# Reshaping a minibinder against a Paenibacillus NUDIX protein

The target was a NUDIX domain-containing protein from Paenibacillus.

Target sequence: MQVQAKIYDLKDVSAEQLHYVVVMPRMNGKWLVCRHAERRTWEFAGGHIEPGETPEEAARRELYEETGTRSCELHAVAVYSVSREGEDESFGMLFYADIREIGRLPAFEMAETRLVAELPELLTYPTIYPVLYGCIADWLRSGAMPHYSERLL

Starting binder: QDEEDIEEAFEELEEMLEELAEAGESGDESEFFDKMDEFNDQLAELKEAIKRQGLEGNSSIREAFAELKRLFRRFMARLRRQNRERARRNSNQ

Co-folded model of the target and the binder:
Amino acid sequence: MQVQAKIYDLKDVSAEQLHYVVVMPRMNGKWLVCRHAERRTWEFAGGHIEPGETPEEAARRELYEETGTRSCELHAVAVYSVSREGEDESFGMLFYADIREIGRLPAFEMAETRLVAELPELLTYPTIYPVLYGCIADWLRSGAMPHYSERLL
Amino acid sequence: QDEEDIEEAFEELEEMLEELAEAGESGDESEFFDKMDEFNDQLAELKEAIKRQGLEGNSSIREAFAELKRLFRRFMARLRRQNRERARRNSNQ
């Protein structure tokens, strides 16, 4: 409720300021969402960037860990921030992924994945995801697609 | 008894991570994902066994899963470094 999300251009925030990634992956025209085993809410793959990782590497790792995706075309779309009232912004990188190959869901924290045409009603981050989704939707409509190479994991 | 079986299962999963590391270093994609599927099967079986024994909330077991995930993440970071090196070599040809 009190968490706000904002969108920035990729060039407006340095890589050293980024702590998180979120990946909005698509396969067969639908969005791939995941559900934590202990929750009823849906989320997109994402998490902290680990020491020594680039944002792209973190995005591919989180995407595999949380959905089983083995390969994808990954696109950096924007930087986003999250903040609570009276607190400093924290920054993450927002990716779009076109899934090429998906395997079995690893048996870590996520219990299942689902392909959905639209954002689910029960979202783990209901004030963040709509902002990020709107950004991705605008980016897709514009046809501007900076492209990163397809890679194994 | 039940805890002993669970400890053995965690040890087996850690050994499978070593096999994953070897498969990843070889560069054989098919072997790597086969080993990954084996690892995931054993992990799922362990989680089911823990659920059947009513041990899902046990703090020692939760810590063991956290450690296993940390080991997996260290392996994946190593593999990604190797993949970057391969991609650089290919682009220089």
């Amino acid at each position: 409720m009190q968490v706000q999300a904002k969108i920035y251009d990729l060039k407006d925030v340095s890589a050293e300021q980024l702590h998180y990634v979120v990946v909005m992956p698509r396969m067969n025209g639908k969005w791939l969402v995941c559900r934590h085993a202990e929750r009823r809410t849906w989320e997109f793959a994402g998490g902290h960037i680990e020491p020594g990782e680039t944002p792209e590497e973190a995005a591919r790792r989180e995407l595999y860990e949380e959905t089983g995706t083995r390969s994808c075309e990954l696109h950096a779309v924007a930087v986003y921030s999250v903040s609570r009232e009276g607190e400093d912004e924290s920054f993450g990188m927002l990716f779009y992924a076109d899934i090429r190959e998906i395997g079995r869901l690893p048996a870590f924290e996520m219990a299942e994945t689902r392909l959905v045409a639209e954002l689910p009603e029960l979202l783990t981050y209901p004030t963040i995801y709509p902002v990020l989704y709107g950004c991705i939707a605008d980016w897709l409509r514009s046809g501007a697609m900076p492209h990163y190479s397809e890679r194994l994991l | 008894q039940d805890e002993e079986d669970i400890e053995e299962a965690f040890e087996e999963l850690e050994e499978m991570l070593e096999e994953l590391a070897e498969a990843g270093e070889s560069g054989d994609e098919s072997e790597f994902f086969d080993k990954m599927d084996e690892f995931n099967d054993q992990l799922a079986e362990l989680k089911e066994a823990i659920k059947r024994q009513g041990l899902e909330g046990n703090s020692s077991i939760r810590e063991a899963f956290a450690e296993l995930k940390r080991l997996f993440r260290r392996f994946m970071a190593r593999l990604r470094r190797q993949n970057r090196e391969r991609a650089r070599r290919n682009s220089n040809q």

Nothing here was measured: the structures and the effects on binding are all predictions.

## The helices facing the target's Tyr64 and Glu65

Round 1 changed the binder's Met36 to Ala, Arg62 to Trp, Arg73 to Gln and Leu79 to Phe. Predicted affinity hardly moved, so the starting design remained the baseline. In helix 2, Ala36 only grazed the target's Tyr64, where methionine had rested. In helix 3, Trp62 gave up a salt bridge to target Glu38, and Gln73 lost those to target Glu50, Glu62 and Glu65, while Phe79 made no lasting contact. The pose shifted, and gains and losses may have cancelled.

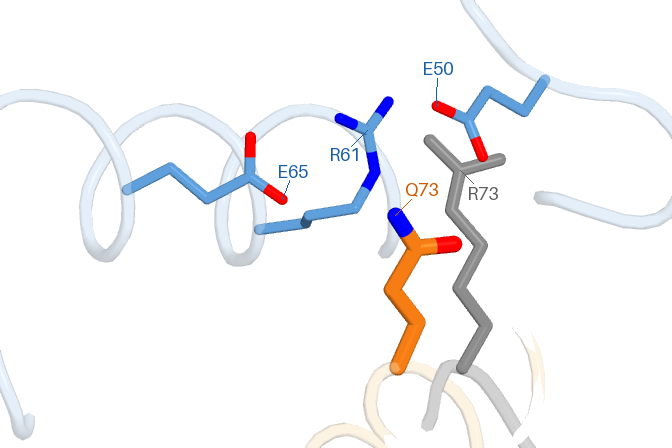
Arg73 to Gln near target Glu50, Arg61 and Glu65, with the old binder laid onto the new pose (old side chain gray, new orange, target residues blue). Here and below, any dashes link polar atoms that lie close in one sampled model; the discussion ignores those that don't recur across predictions.

Round 2 combined Phe33 to Asn, Asp41 to Phe, Leu43 to Pro and Arg73 to His. The result was a large predicted loss, with no reliable pose. Phe33 had lain against the target's Arg70, Leu152 and Leu153, Asp41 had paired with its Arg104, and Leu43 had touched its Ala107 and Phe108. With Arg73's salt bridges also at stake and a proline inside helix 2, there were several plausible causes.

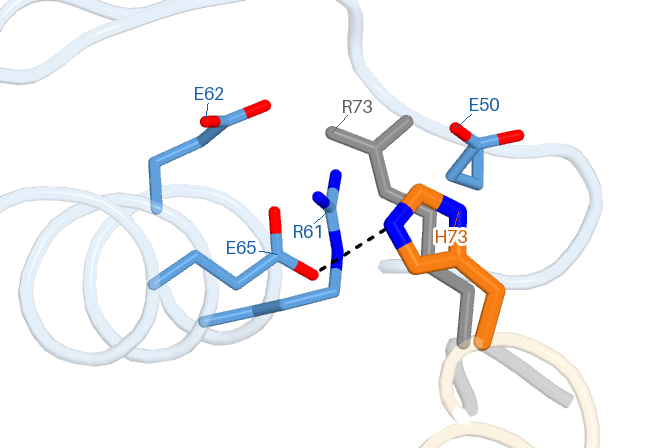
Arg73 to His, with target Glu50, Arg61, Glu62 and Glu65.

In round 3, Phe33 to Glu, Lys69 to Ile and Met76 to Leu were together expected to hurt badly. The binder could not be placed with confidence. The set put a charge at a largely nonpolar contact, removed the amine that paired with target Glu65 and Glu109, and reshaped a side chain touching target Leu153. None could be blamed individually.

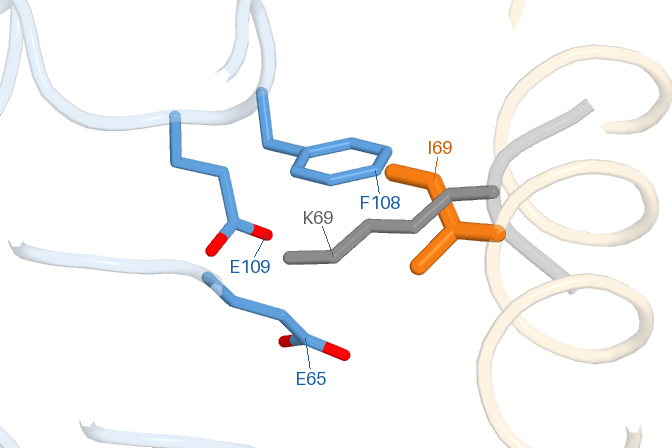
Lys69 to Ile, with target Glu65, Phe108 and Glu109.

Round 4 tried Lys69 to Arg alone, and predicted affinity fell. Arginine kept the salt bridges to target Glu65 and Glu109 and still lay against target Phe108, so the contacts did not explain the loss.

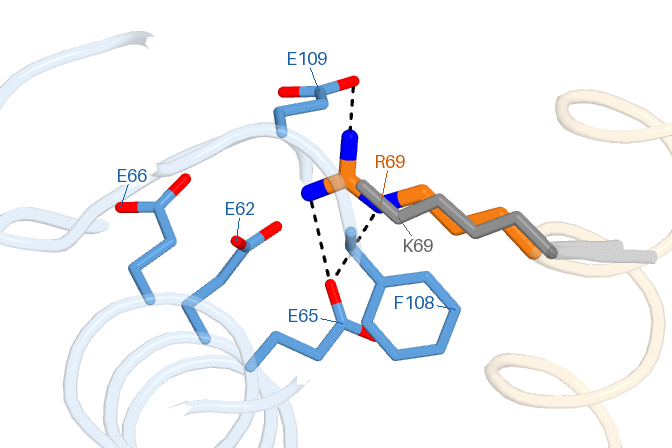
Lys69 to Arg among target Glu62, Glu65, Glu66, Phe108 and Glu109.

Phe32 to Glu, Leu43 to Phe, Met76 to Lys and Asn83 to Asp, in round 5, were predicted to destabilize the complex severely. No dependable pose emerged. Phe32 and Met76 had both been near target Leu153, whereas Asn83 had no regular partner. Charging those nonpolar positions may have been costly, as may crowding target Ala107 and Phe108 with a ring at 43.

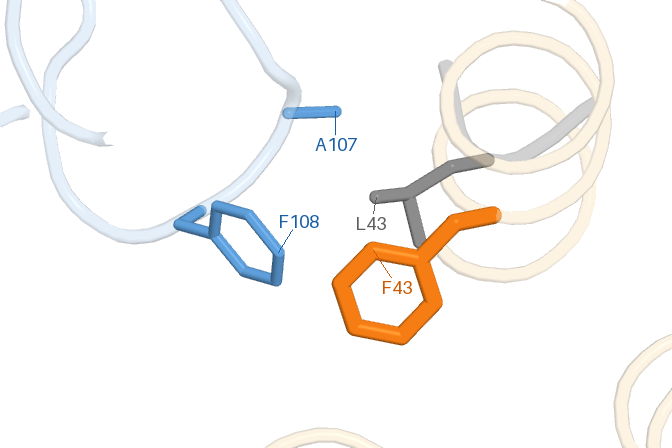
Leu43 to Phe beside target Ala107 and Phe108.

Round 6 brought Phe32 to Leu, Phe33 to Tyr, Asp37 to Asn and Lys69 to Arg, for another large predicted loss. The placement was again uncertain. Although each substitution looked conservative, Asn37 lacked the charge that had paired with target Arg70, and Arg69 had already been unfavorable alone.

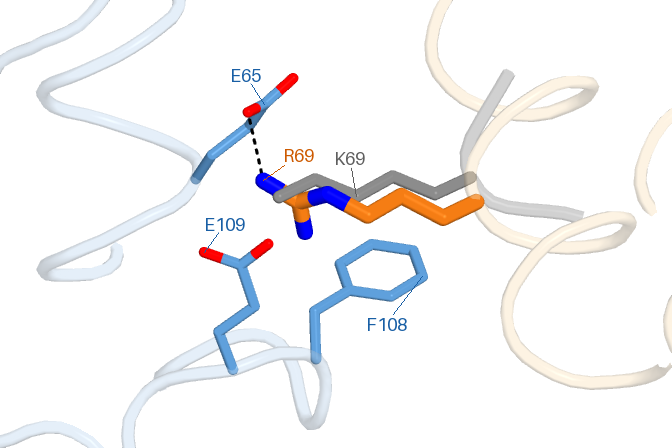
Lys69 to Arg, with target Glu65, Phe108 and Glu109.

In round 7, Met36 to Ala by itself gave a large predicted gain and became the baseline. Alanine scarcely reached target Tyr64, but the binder's Phe33 now settled against that ring. Methionine had probably been taking up room that its aromatic neighbor could use better. The same substitution had been in round 1, where its companions apparently masked the benefit.

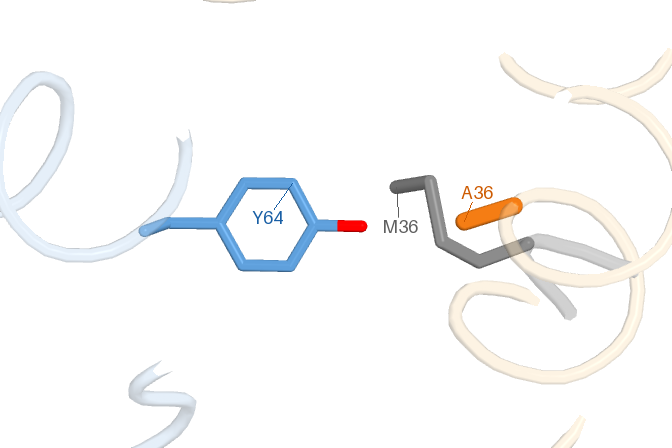
Met36 to Ala next to target Tyr64.

## The target's Pro106–Glu109 stretch and the neighboring Tyr64

Round 8 changed Lys69 to Val, which was expected to hurt. Valine still touched target Phe108 but could not form the salt bridges to target Glu65 and Glu109. The binder's Asn40 also traded its hydrogen bond to the target's Ala107 backbone for one to Tyr64. In this background, the short side chain seemed to offer too little in return.

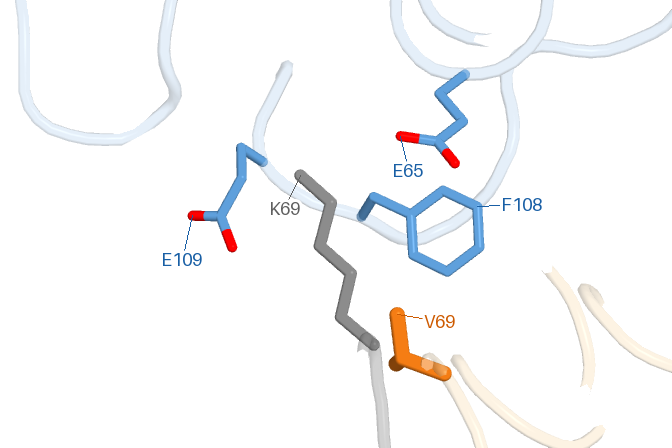
Lys69 to Val, with target Glu65, Phe108 and Glu109.

Phe33 to Trp, Ser60 to Pro and Ala77 to Val left predicted affinity essentially unchanged in round 9, and the baseline stood. Trp33 kept the contacts with target Tyr64 and Arg70 and added Leu152. Val77 reached target Glu53, while Pro60 stayed clear of the interface. The binder's Asn40 again let go of the target's Ala107 backbone in favor of Tyr64, which may have offset the extra contact.

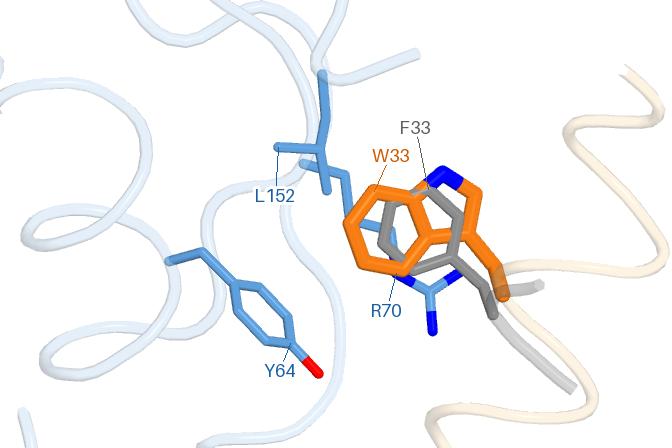
Phe33 to Trp, with target Tyr64, Arg70 and Leu152.

Round 10, Asn40 to Pro, produced a predicted loss. Proline touched target Pro106 and Phe108 but could not donate asparagine's hydrogen bond to the Ala107 backbone. The pose shifted, the binder's Leu43 left target Ala107 and Phe108, and its Lys47 lost a backbone hydrogen bond to Ala107. A proline within helix 2 probably disturbed the fit along this whole loop.

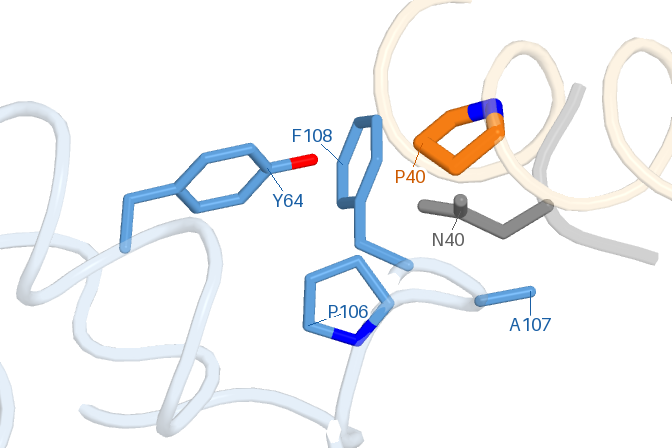
Asn40 to Pro, with target Tyr64, Pro106, Ala107 and Phe108.

With Phe33 to Trp, Ala36 to His and Arg84 to Glu in round 11, predicted affinity fell. Trp33 held the same partners as phenylalanine, and His36 hydrogen-bonded to target Tyr64. Glu84, however, lost the salt bridge to target Glu57 and sat near the like-charged target Glu150. Either the charge reversal or renewed bulk at 36 could have been responsible.

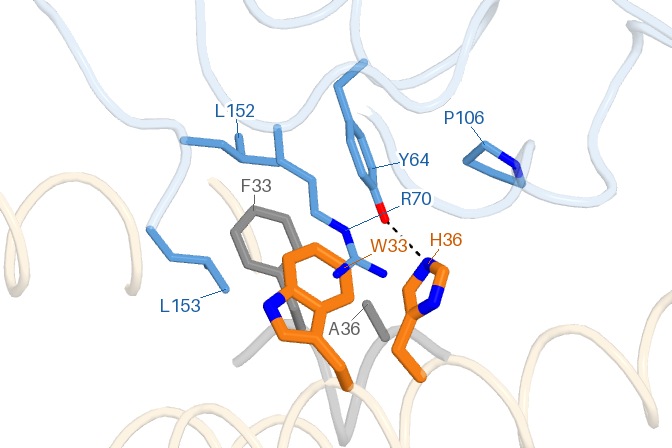
Phe33 to Trp and Ala36 to His, with target Tyr64, Arg70, Pro106, Leu152 and Leu153.

Round 12 joined Phe33 to Trp, Asn40 to Ser, Met76 to Phe and Ala77 to Val. The set was predicted to stabilize the complex and was carried forward as the baseline. Trp33 stayed against target Tyr64 and Arg70, and the smaller Ser40 preserved both the Pro106 contact and the hydrogen bond to the Ala107 backbone.

In helix 3, Met76 had only brushed target Arg61, whereas Phe76 lay against both Arg61 and Tyr64. Val77 nestled against target Glu53, Glu57 and Arg61, whose side chains offer nonpolar stems despite their charged tips. Fuller coverage of this target helix plausibly helped, though no substitution was isolated.

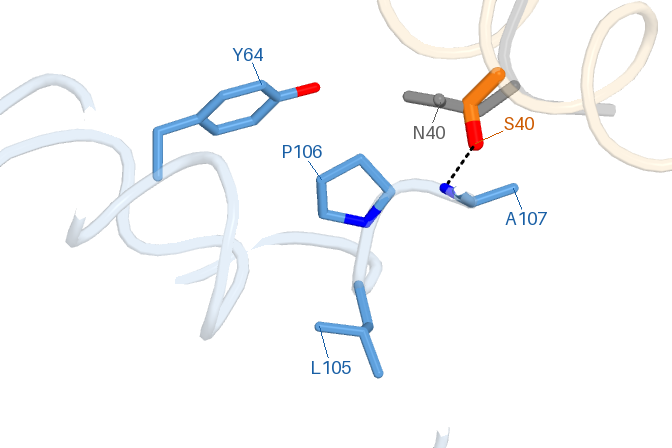
Asn40 to Ser, with target Tyr64, Leu105, Pro106 and Ala107.

Round 13 tested Ala36 to His alone, and predicted affinity dropped sharply. Histidine hydrogen-bonded to target Tyr64 and reached target Arg104, but the binder's Ser40 lost its hold on target Pro106 and the Ala107 backbone. As with methionine, a larger residue at 36 seemed to interfere with its neighbors by more than its own contacts were worth.

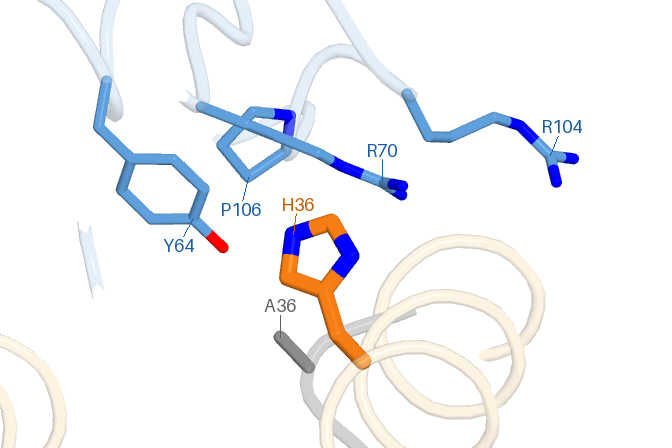
Ala36 to His, with target Tyr64, Arg70, Arg104 and Pro106.

## Helix 3, from the target's Phe108 to Glu57

In round 14, Lys69 to Ile, Glu85 to Ala and Arg89 to Ala were expected to help, and all entered the baseline. Ile69 kept the contact with target Phe108 and gave up the salt bridge to Glu109. Positions 85 and 89 had no persistent target contact before or after.

The contacts did not readily explain the gain. Lysine had already lost its link to target Glu65 in this background, so replacing it may have cost less than in round 8, and isoleucine offers more nonpolar surface than valine. The alanines might instead have favored the binder's own helix.

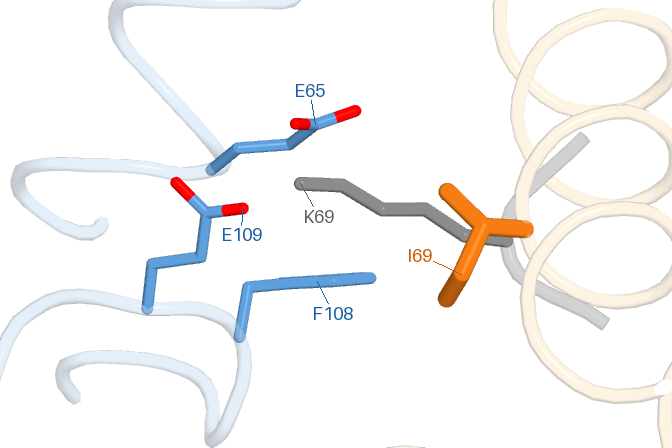
Lys69 to Ile, with target Glu65, Phe108 and Glu109.

Round 15 made Ala36 to Asp, Phe72 to Leu, Val77 to Glu and Arg84 to Lys. A large predicted loss followed, without a trustworthy pose. Glu77 would have brought negative charge toward target Glu53 and Glu57, and Asp36 would have put a charge in the tight space by target Tyr64. Leu72 removed a ring that had touched target Tyr64 and Phe108, while Lys84 at least kept the charge suited to Glu57. Their separate effects were unknown.

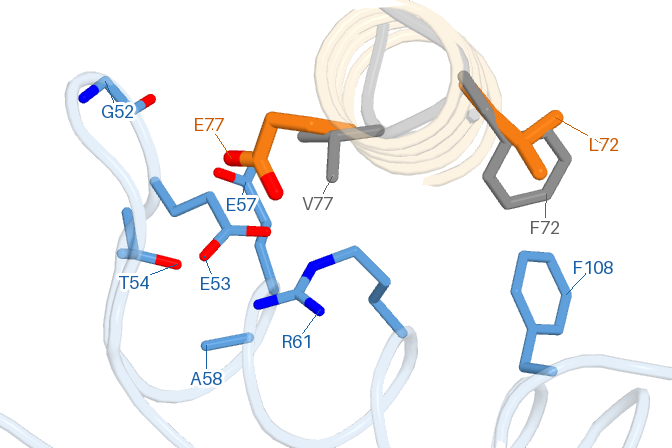
Phe72 to Leu and Val77 to Glu, laid onto the earlier design's pose, with target Glu53, Glu57, Arg61 and Phe108.

Phe72 to Met, alone in round 16, was predicted to destabilize the complex strongly. Methionine touched target Glu65 and Phe108 but no longer Tyr64, and the binder's Val77 slipped away from target Glu57 and Arg61. A rigid ring spanning the two target aromatics probably seated helix 3 in a way a flexible chain could not.

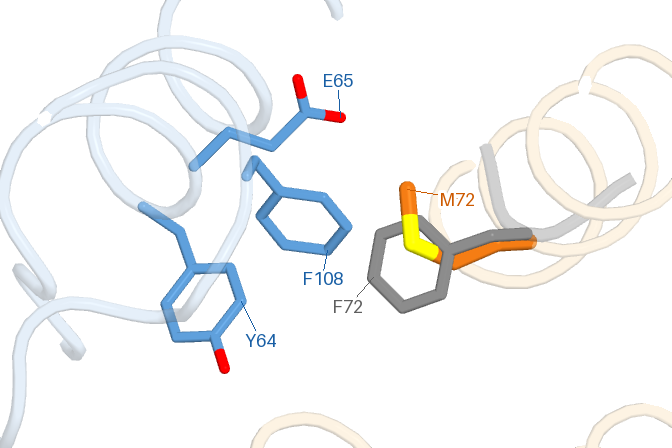
Phe72 to Met, with target Tyr64, Glu65 and Phe108.

## What the target wants from a binder

The best design came from round 14, with a confidently modelled interface and a large predicted gain over the start. It carried Trp33, Ala36, Ser40, Ile69, Phe76, Val77, Ala85 and Ala89.

Final binder: QDEEDIEEAFEELEEMLEELAEAGESGDESEFWDKADEFSDQLAELKEAIKRQGLEGNSSIREAFAELIRLFRRFFVRLRRQNRARARANSNQ

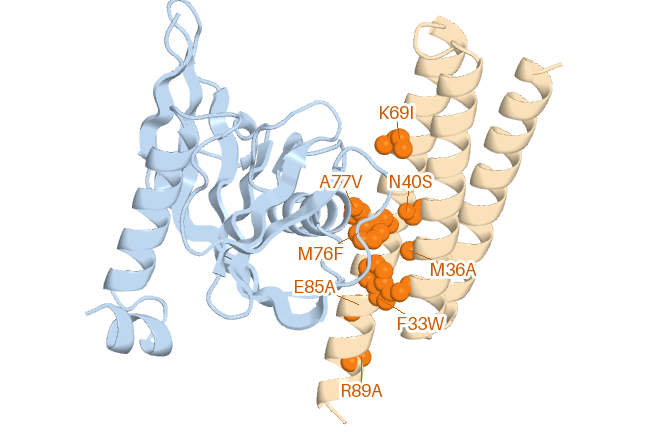
The whole final complex, with the target pale blue, the binder pale orange and the side chains that differ from the start as orange spheres.

The predictions favored aromatic binder residues at 33, 72 and 76 around the target's Tyr64, with alanine at 36 leaving them room. Single substitutions gave the clearest support for Ala36 and Phe72. Along the target's Pro106–Phe108 loop, the favored arrangement was a hydrogen-bond donor at 40, Leu43 and Ile69 against Phe108, and Lys47 reaching the backbone. Position 69 appeared to depend on context, since valine and arginine were both predicted losses and isoleucine succeeded only in company.

Around that core, the best design matched the target's charges. Binder Asp37 and Asp41 met the target's Arg70 and Arg104, binder Arg73 met its Glu50 and Glu65, and binder Arg81 and Arg84 met its Glu57, with the nonpolar Val77 tucked in nearby.

The predictions argued against bulk at 36, proline at 40 and a flexible replacement for Phe72. Less certainly, because they came in groups, they also disfavored new charges at the nonpolar contacts and acidic residues at 77 or 84.